# A minibinder for a SET domain-containing protein

The target is a SET domain-containing protein from the Terrabacteria group.

Target sequence: MLPFCVKDTGKYGRGLFATRAIKKDELIEVSPVIVSPKDEWKYLKKTVLFYYCFHWGKKDTAIALGYGALFNHSYSPNIRFKNNKENFTIDFHALKDIKEGEELTINYKGDPDDKSELWFDVIE

Starting binder: GPNDDAPIFASRSPERFAELRAEFAALPDAAAKRRYARRIARIGTRPYEYLIYELGAAMLRAGELSPRREEAFRRQAIDFVGEEELRELLQ

The predicted pose of the binder on its target:
Amino acid sequence: MLPFCVKDTGKYGRGLFATRAIKKDELIEVSPVIVSPKDEWKYLKKTVLFYYCFHWGKKDTAIALGYGALFNHSYSPNIRFKNNKENFTIDFHALKDIKEGEELTINYKGDPDDKSELWFDVIE
Amino acid sequence: GPNDDAPIFASRSPERFAELRAEFAALPDAAAKRRYARRIARIGTRPYEYLIYELGAAMLRAGELSPRREEAFRRQAIDFVGEEELRELLQ
Repeated sequence: MLPFCVKDTGKYGRGLFATRAIKKDELIEVSPVIVSPKDEWKYLKKTVLFYYCFHWGKKDTAIALGYGALFNHSYSPNIRFKNNKENFTIDFHALKDIKEGEELTINYKGDPDDKSELWFDVIE
Repeated sequence: GPNDDAPIFASRSPERFAELRAEFAALPDAAAKRRYARRIARIGTRPYEYLIYELGAAMLRAGELSPRREEAFRRQAIDFVGEEELRELLQ
């Protein structure tokens, strides 16, 4: 039995919700990916799949099979994820203890160590 | 932190992206737009990262980036989306 189910959250689509208590660090989803190389981005951005993309390395894009693309975003997430480049999966683990009925959320920004200064942060 | 770190509700729906673009366009000045882009950048998936370059291109077209920010934007946009896509965004 999956530790989660899909529910319709209304206007902004579906989400994943815990069907039981989940312990911190528990592996809850392993999503195999289809990797779209960077030169296909111009086509992918014209499809509904655009909205479900993950990064794959710096230049490529991953489409998660399974449930991985259905996690909604939170700035205080309860799930972390990591690209597994060796196995071509995205692996999702509980970031903390989760109660039954809670929505499972990720921070869509997957690499918390990326500290690069972006163009809007440049100081005059 | 500052109010410019306040959460933005994120969704996969095209309607939500349209709302975010409209909110951005209605902001009163370049500083407000940069703060909004910073909030979006915290979301971080590829489509939301593409969005911040789309918004930056709109600022560049409107003359709202200083020379230093324009240089950084062009360099980062080329690295992220490539020269061809940047050209399209700036049309």

All structures and binding effects described here are computed, not measured.

## The N-terminal loop and helices 2 to 4

Q: Does I8M, in the binder's N-terminal loop, give better affinity than the starting design?

A: No, predicted affinity is about equal. Binder I8 hydrogen-bonds through its backbone to target Y75, while M8 has no lasting contact, so that bond seems dispensable here. The starting design remains the baseline, which is replaced only when a variant improves on it.

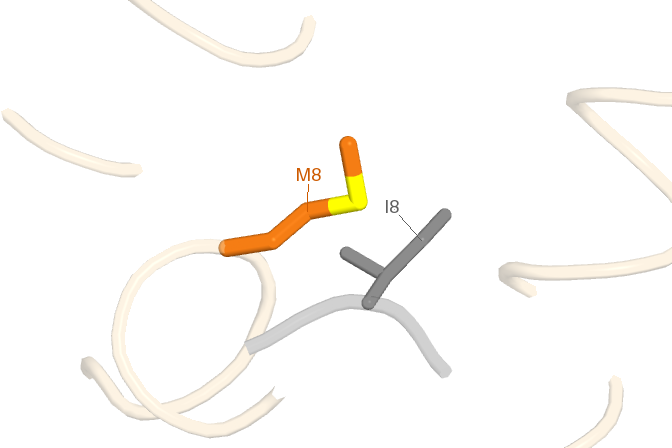
I8M, with the old binder overlaid on the new pose, the old side chain gray and the new one orange; target residues, blue elsewhere, are too distant to appear. Here and below, any dashes link polar atoms that lie close in one sampled model; the text goes by what most predictions agree on, which may be fewer bonds.

Q: Gain, loss or no change from Q76V in binder helix 4?

A: A large predicted loss. Binder Q76 hydrogen-bonds to the backbone of target E117 and W119 and rests against L118 and W119. Valine is shorter and its side chain cannot hydrogen-bond, a plausible cause, though the variant cannot be placed reliably on the target.

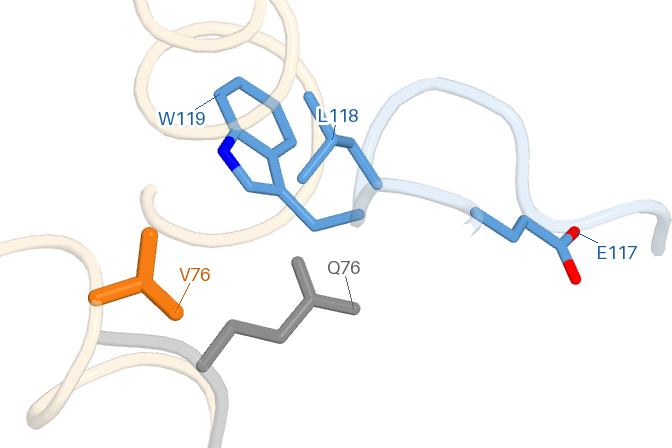
Q76V overlaid on the earlier design's pose, with target E117, L118 and W119.

Q: Does Y50V, in helix 3, make the binder stick better?

A: No, modelled binding stays roughly where it was. Valine keeps tyrosine's contacts with target W41 and F50 but loses K45, while binder E84 gains a salt bridge to target K42. A small hydrophobic side chain appears sufficient.

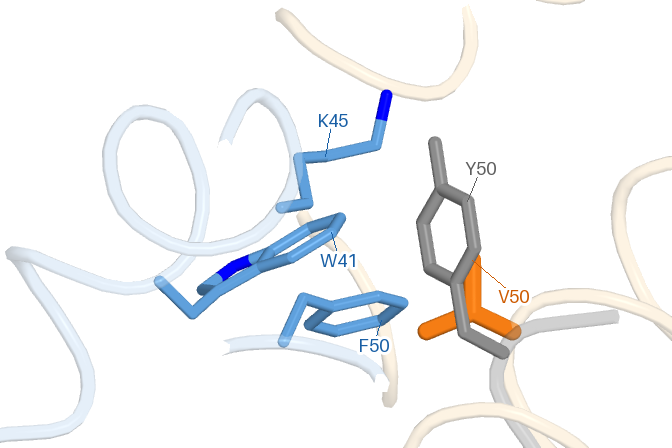
Y50V beside target W41, K45 and F50.

Q: How would binding shift if the binder's N-terminal loop took on F9W?

A: It is not expected to shift. Either ring lies against target Y12. Binder R12 gains a hydrogen bond to the backbone of target Y51, and binder R16 loses touch with Y12, with no apparent net benefit.

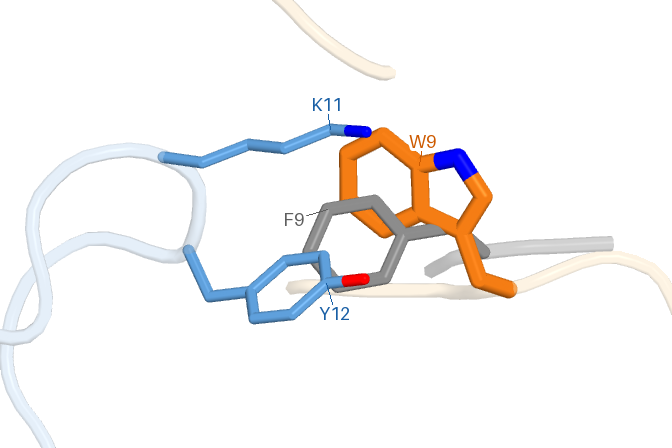
F9W with target K11 and Y12.

Q: Does R38Y, in binder helix 2, give better affinity than the baseline has?

A: No, computed affinity is about the same. Tyrosine keeps arginine's packing against target F120 but gives up the salt bridge to D121, suggesting that this charge pair adds little.

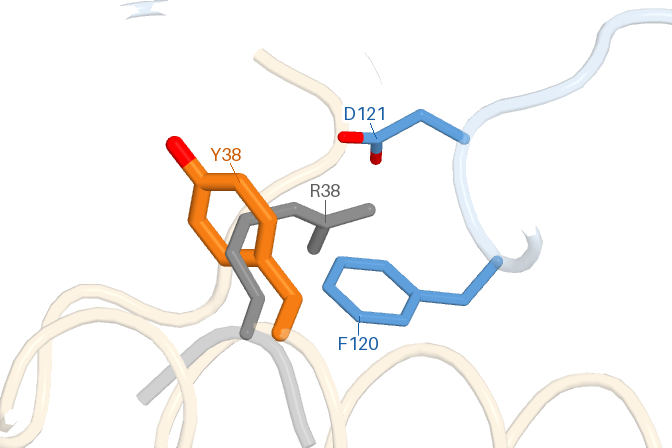
R38Y with target F120 and D121.

Q: Gain, loss or no change from P7A in the binder's N-terminal loop?

A: Essentially no change is predicted. Alanine meets target Y75 as proline does, so the rigid ring seems unnecessary.

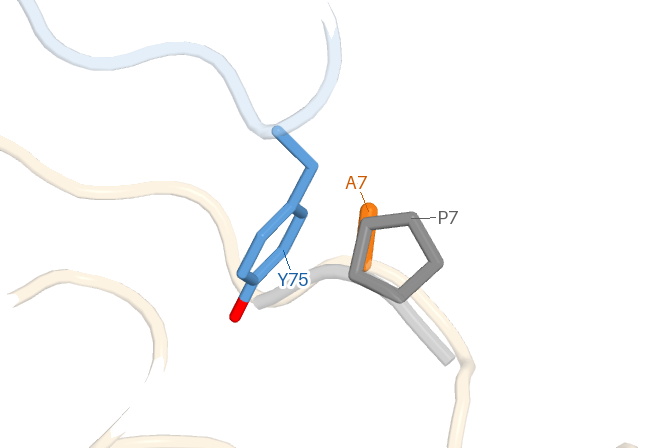
P7A next to target Y75.

## Helix 3 and the loop leading into it

Q: Does R46F, at the start of helix 3, help the binder hold the target?

A: Yes, it improves predicted binding. Binder R46 lies against target W41, H55 and T61 and hydrogen-bonds to T61. Phenylalanine gives up that bond, keeps those neighbors and adds C53. This largely uncharged patch probably suits an aromatic ring better than a flexible, charged chain. Binder E84 also pairs with target K42, and binder E85 meets target W41. R46F joins the baseline.

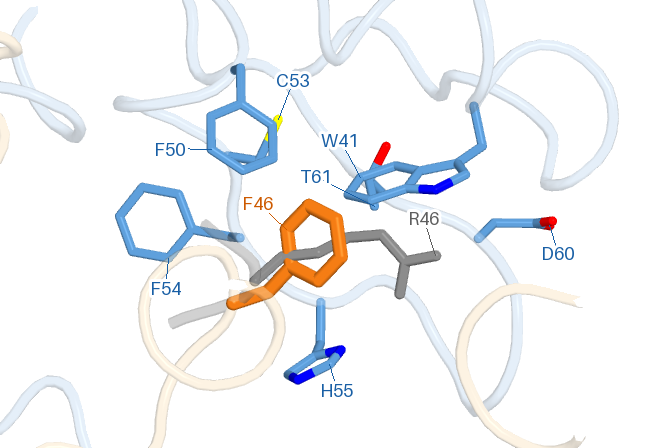
R46F among target W41, F50, C53, H55 and T61.

Q: How would binding respond to T45S, in the binder loop just before helix 3?

A: It is predicted to strengthen. Both residues touch target Y108, but with serine, binder R12 regains a hydrogen bond to Y108 seen in the starting design. Removing threonine's branching methyl group may let the site settle more comfortably. T45S is carried forward.

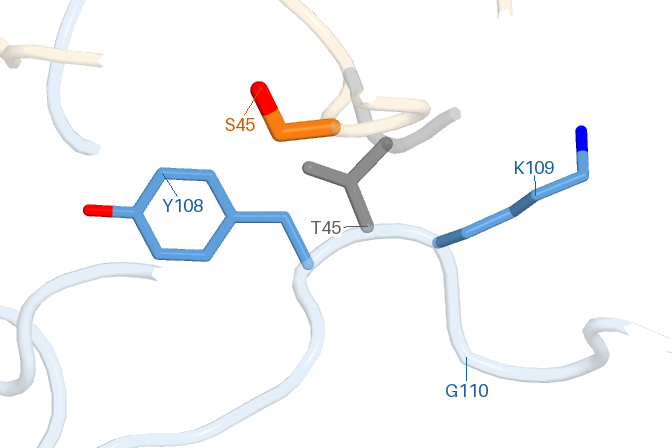
T45S with target Y108, K109 and G110.

## The N-terminal loop and helices 1 and 2

Q: Does F9E, in the binder's N-terminal loop, raise affinity above the baseline?

A: No, modelled affinity is about equal. Glutamate still lies against target Y12. Farther away, binder D79 gains a backbone hydrogen bond to target K38, while binder Y50 and V81 lose target W41. With phenylalanine, tryptophan and glutamate all tolerated, position 9 appears permissive.

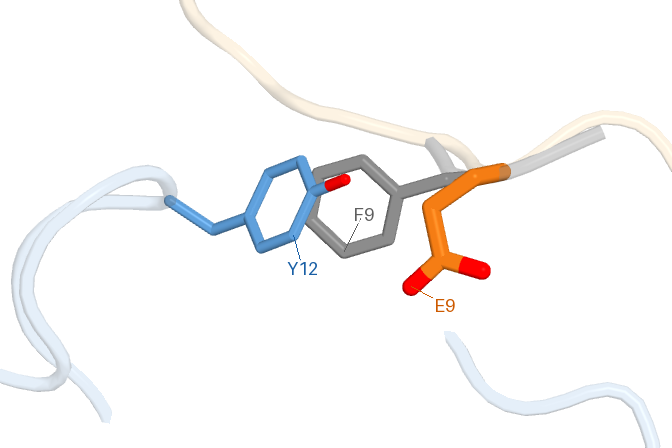
F9E beside target Y12.

Q: Gain, loss or no change from R34K in binder helix 2?

A: A predicted loss. Lysine keeps arginine's contact with target F120 and even adds a salt bridge to E124, so the contacts do not explain the result.

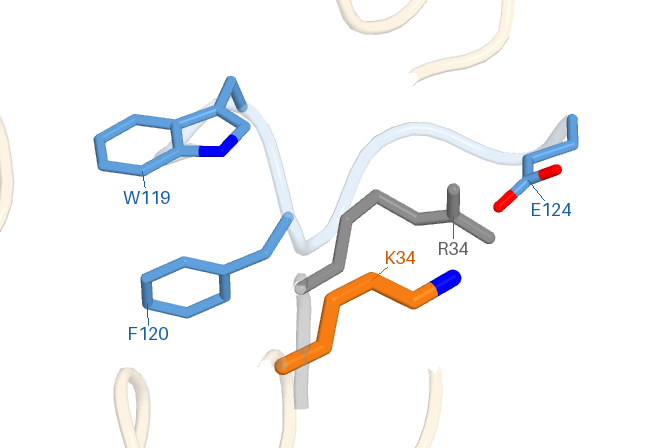
R34K with target W119, F120 and E124.

Q: Does F17M, in helix 1, make the binder stick better?

A: No, it makes computed binding worse. Both side chains meet target Y51, and the variant adds contacts from binder A10 to target H73 and from binder A37 to target W119. A flat ring probably fits against Y51 better than flexible methionine does.

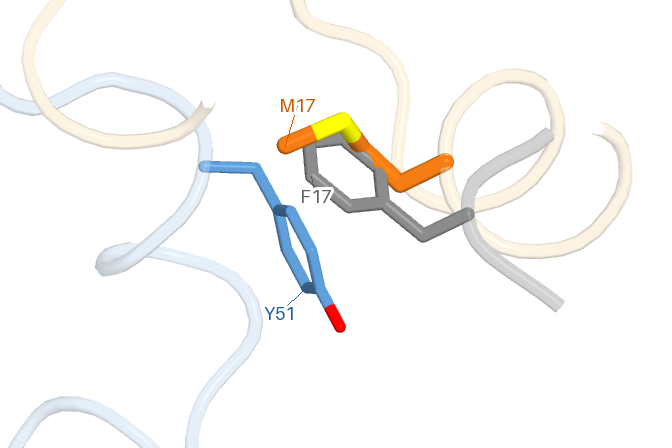
F17M against target Y51.

Q: How would binding shift with S11M in the binder's N-terminal loop?

A: It is expected to weaken. Serine touches target Y12 and hydrogen-bonds to its backbone, whereas methionine keeps only the packing. Binder R12 also loses packing against target A69, and binder R16 against Y12. A small polar residue may help seat this loop.

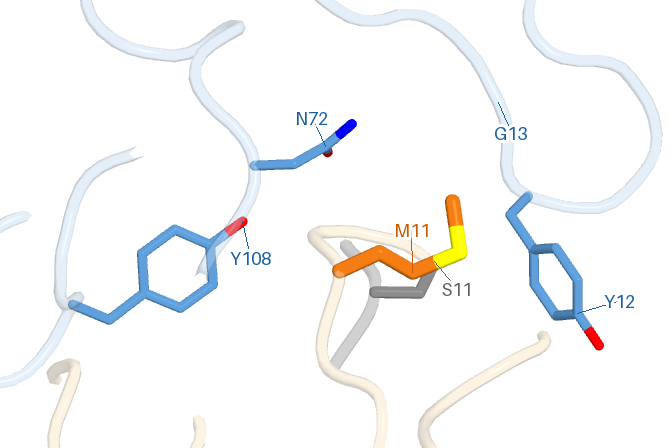
S11M with target Y12, G13, N72 and Y108.

Q: Does A37L, in binder helix 2, give better affinity than the baseline has?

A: Yes, predicted affinity is better. Alanine touches only target F120, while leucine reaches W119 too, probably covering more of this aromatic surface. The binder backbone also gains hydrogen bonds from G44 and F46 to target H55 and from D79 to target K38, although binder Y50 and R69 lose packing against target W41 and V122, respectively. A37L enters the baseline.

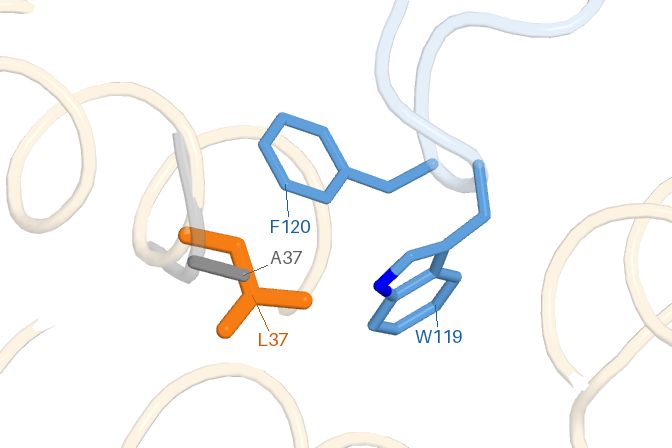
A37L with target W119 and F120.

## Helices 3 and 4 and the target's C-terminal tail

Q: Gain, loss or no change from Y53L in binder helix 3?

A: A predicted gain. Leucine contacts target W119 as tyrosine does, but the tail rearranges. Binder R34 leaves target F120, binder L37 trades W119 and F120 for I123, and binder R38 meets I123 and forms a salt bridge with E124. The smaller side chain may allow the tail a better position. Y53L is kept.

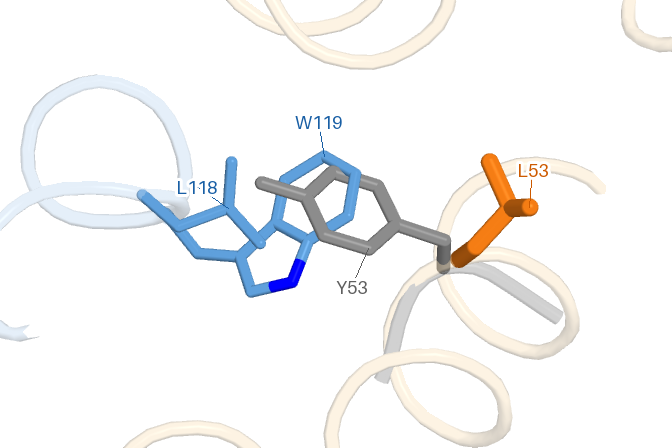
Y53L with target L118 and W119.

Q: Does R69E, in helix 4, tighten the binder's hold?

A: No, modelled binding gets worse. Binder R69 rests on target V122 and hydrogen-bonds to the backbone of V122 and E124. Glutamate loses these contacts and puts a negative charge near E124, which likely repels it. Binder helix 2 also slips from target I123 and E124 back to W119 and F120.

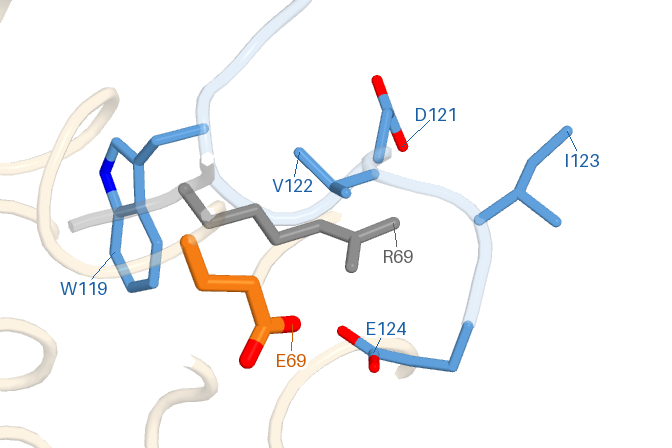
R69E with target W119 and D121 through E124.

Q: How would binding shift if binder helix 4 took on A77I?

A: It is predicted to weaken. Alanine only grazes target W119, and isoleucine finds no stable partner. Binder Q76 loses target L118 and binder F80 loses its backbone hydrogen bond to target K38, though binder E85 gains a salt bridge to target K45. The added bulk may disturb how helix 4 sits.

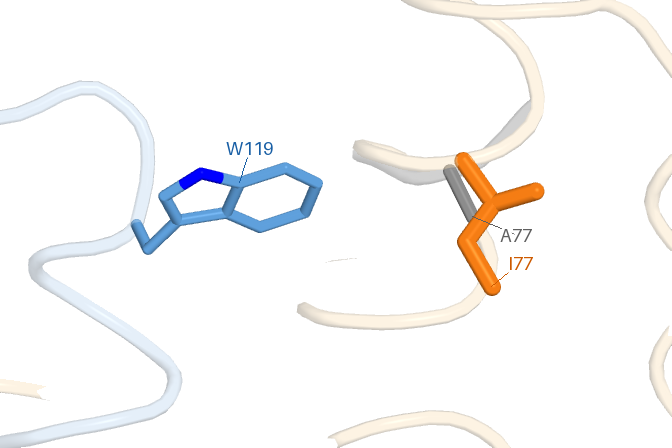
A77I near target W119.

## The connecting loops and the end of helix 2

Q: Does S45N, in the binder loop before helix 3, improve on the baseline's affinity?

A: No, computed affinity is about equal, so serine stays. Asparagine also touches target Y108. Binder F9 gains target K11, while binder R12 loses hydrogen bonds to the backbone of target A69 and L70. Serine and asparagine both lack threonine's branch next to the backbone, which may be what matters.

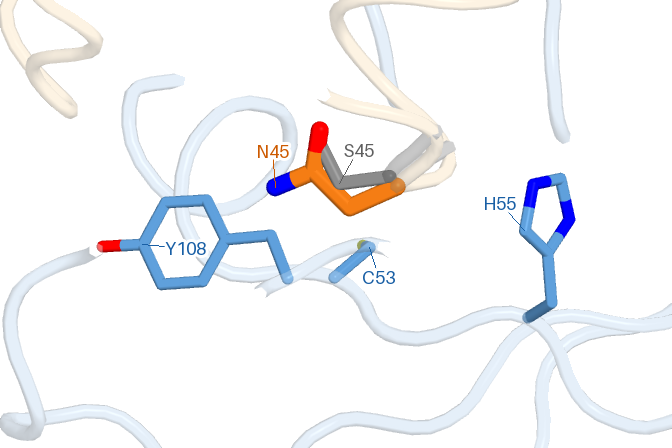
S45N with target C53, H55 and Y108.

Q: Gain, loss or no change from G82S, in the binder loop after helix 4?

A: A loss is predicted. Either residue merely brushes target K38, so local contacts offer no explanation. Binder helix 2 again returns from target I123 and E124 to W119 and F120. Glycine may permit a turn that serine strains.

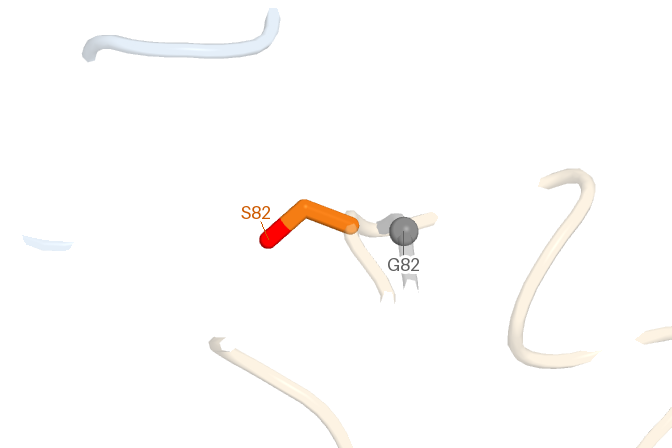
G82S, with no target residue near enough to show.

Q: Does I43F, at the end of helix 2, make the binder stick better?

A: No, predicted binding is far worse. Phenylalanine keeps isoleucine's contact with target Y108 and its backbone pairing with K109, and adds H73, while binder I8 loses its hydrogen bond to target Y75. That bond seems dispensable in I8M, so the contacts hardly account for so large a drop. The ring may crowd the site.

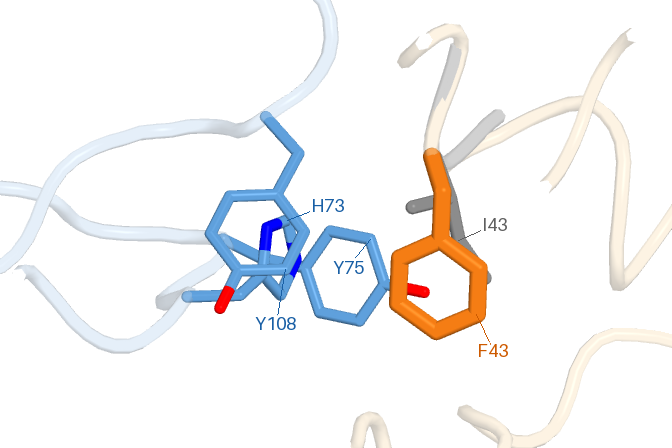
I43F among target H73, Y75 and Y108.

## The whole interface

The best design combines T45S, R46F, A37L and Y53L. It is predicted to bind far better than the starting design, and its interface is modelled with confidence.

Final binder: GPNDDAPIFASRSPERFAELRAEFAALPDAAAKRRYLRRIARIGSFPYEYLILELGAAMLRAGELSPRREEAFRRQAIDFVGEEELRELLQ

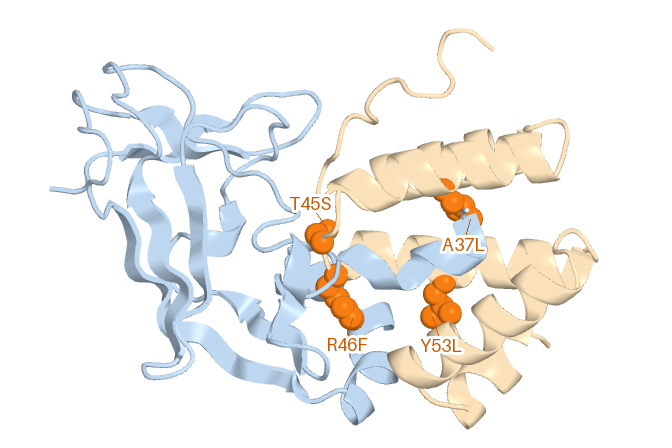
The final complex, with the target pale blue, the binder pale orange and the side chains that differ from the start as orange spheres.

The predictions favor hydrophobic side chains of the right size: phenylalanine at binder position 46 against target W41, C53 and H55, a ring at 17 against target Y51, and leucines at 37 and 53 along the target's tail. They also favor keeping binder Q76 beside target L118 and W119, and binder R69 near the tail's acidic end.

Around target Y108, the models prefer isoleucine at binder position 43 and serine or asparagine at 45, with serine at 11 beside target Y12. Binder R12 is extensively hydrogen-bonded here, though no variant tests it. Binder positions 7, 8, 9, 38 and 50 tolerate the changes tried.

Within the binder, the predictions argue against extra bulk at 11, 43 or 77, valine at 76, a negative charge at 69, methionine at 17, lysine at 34 and serine at 82.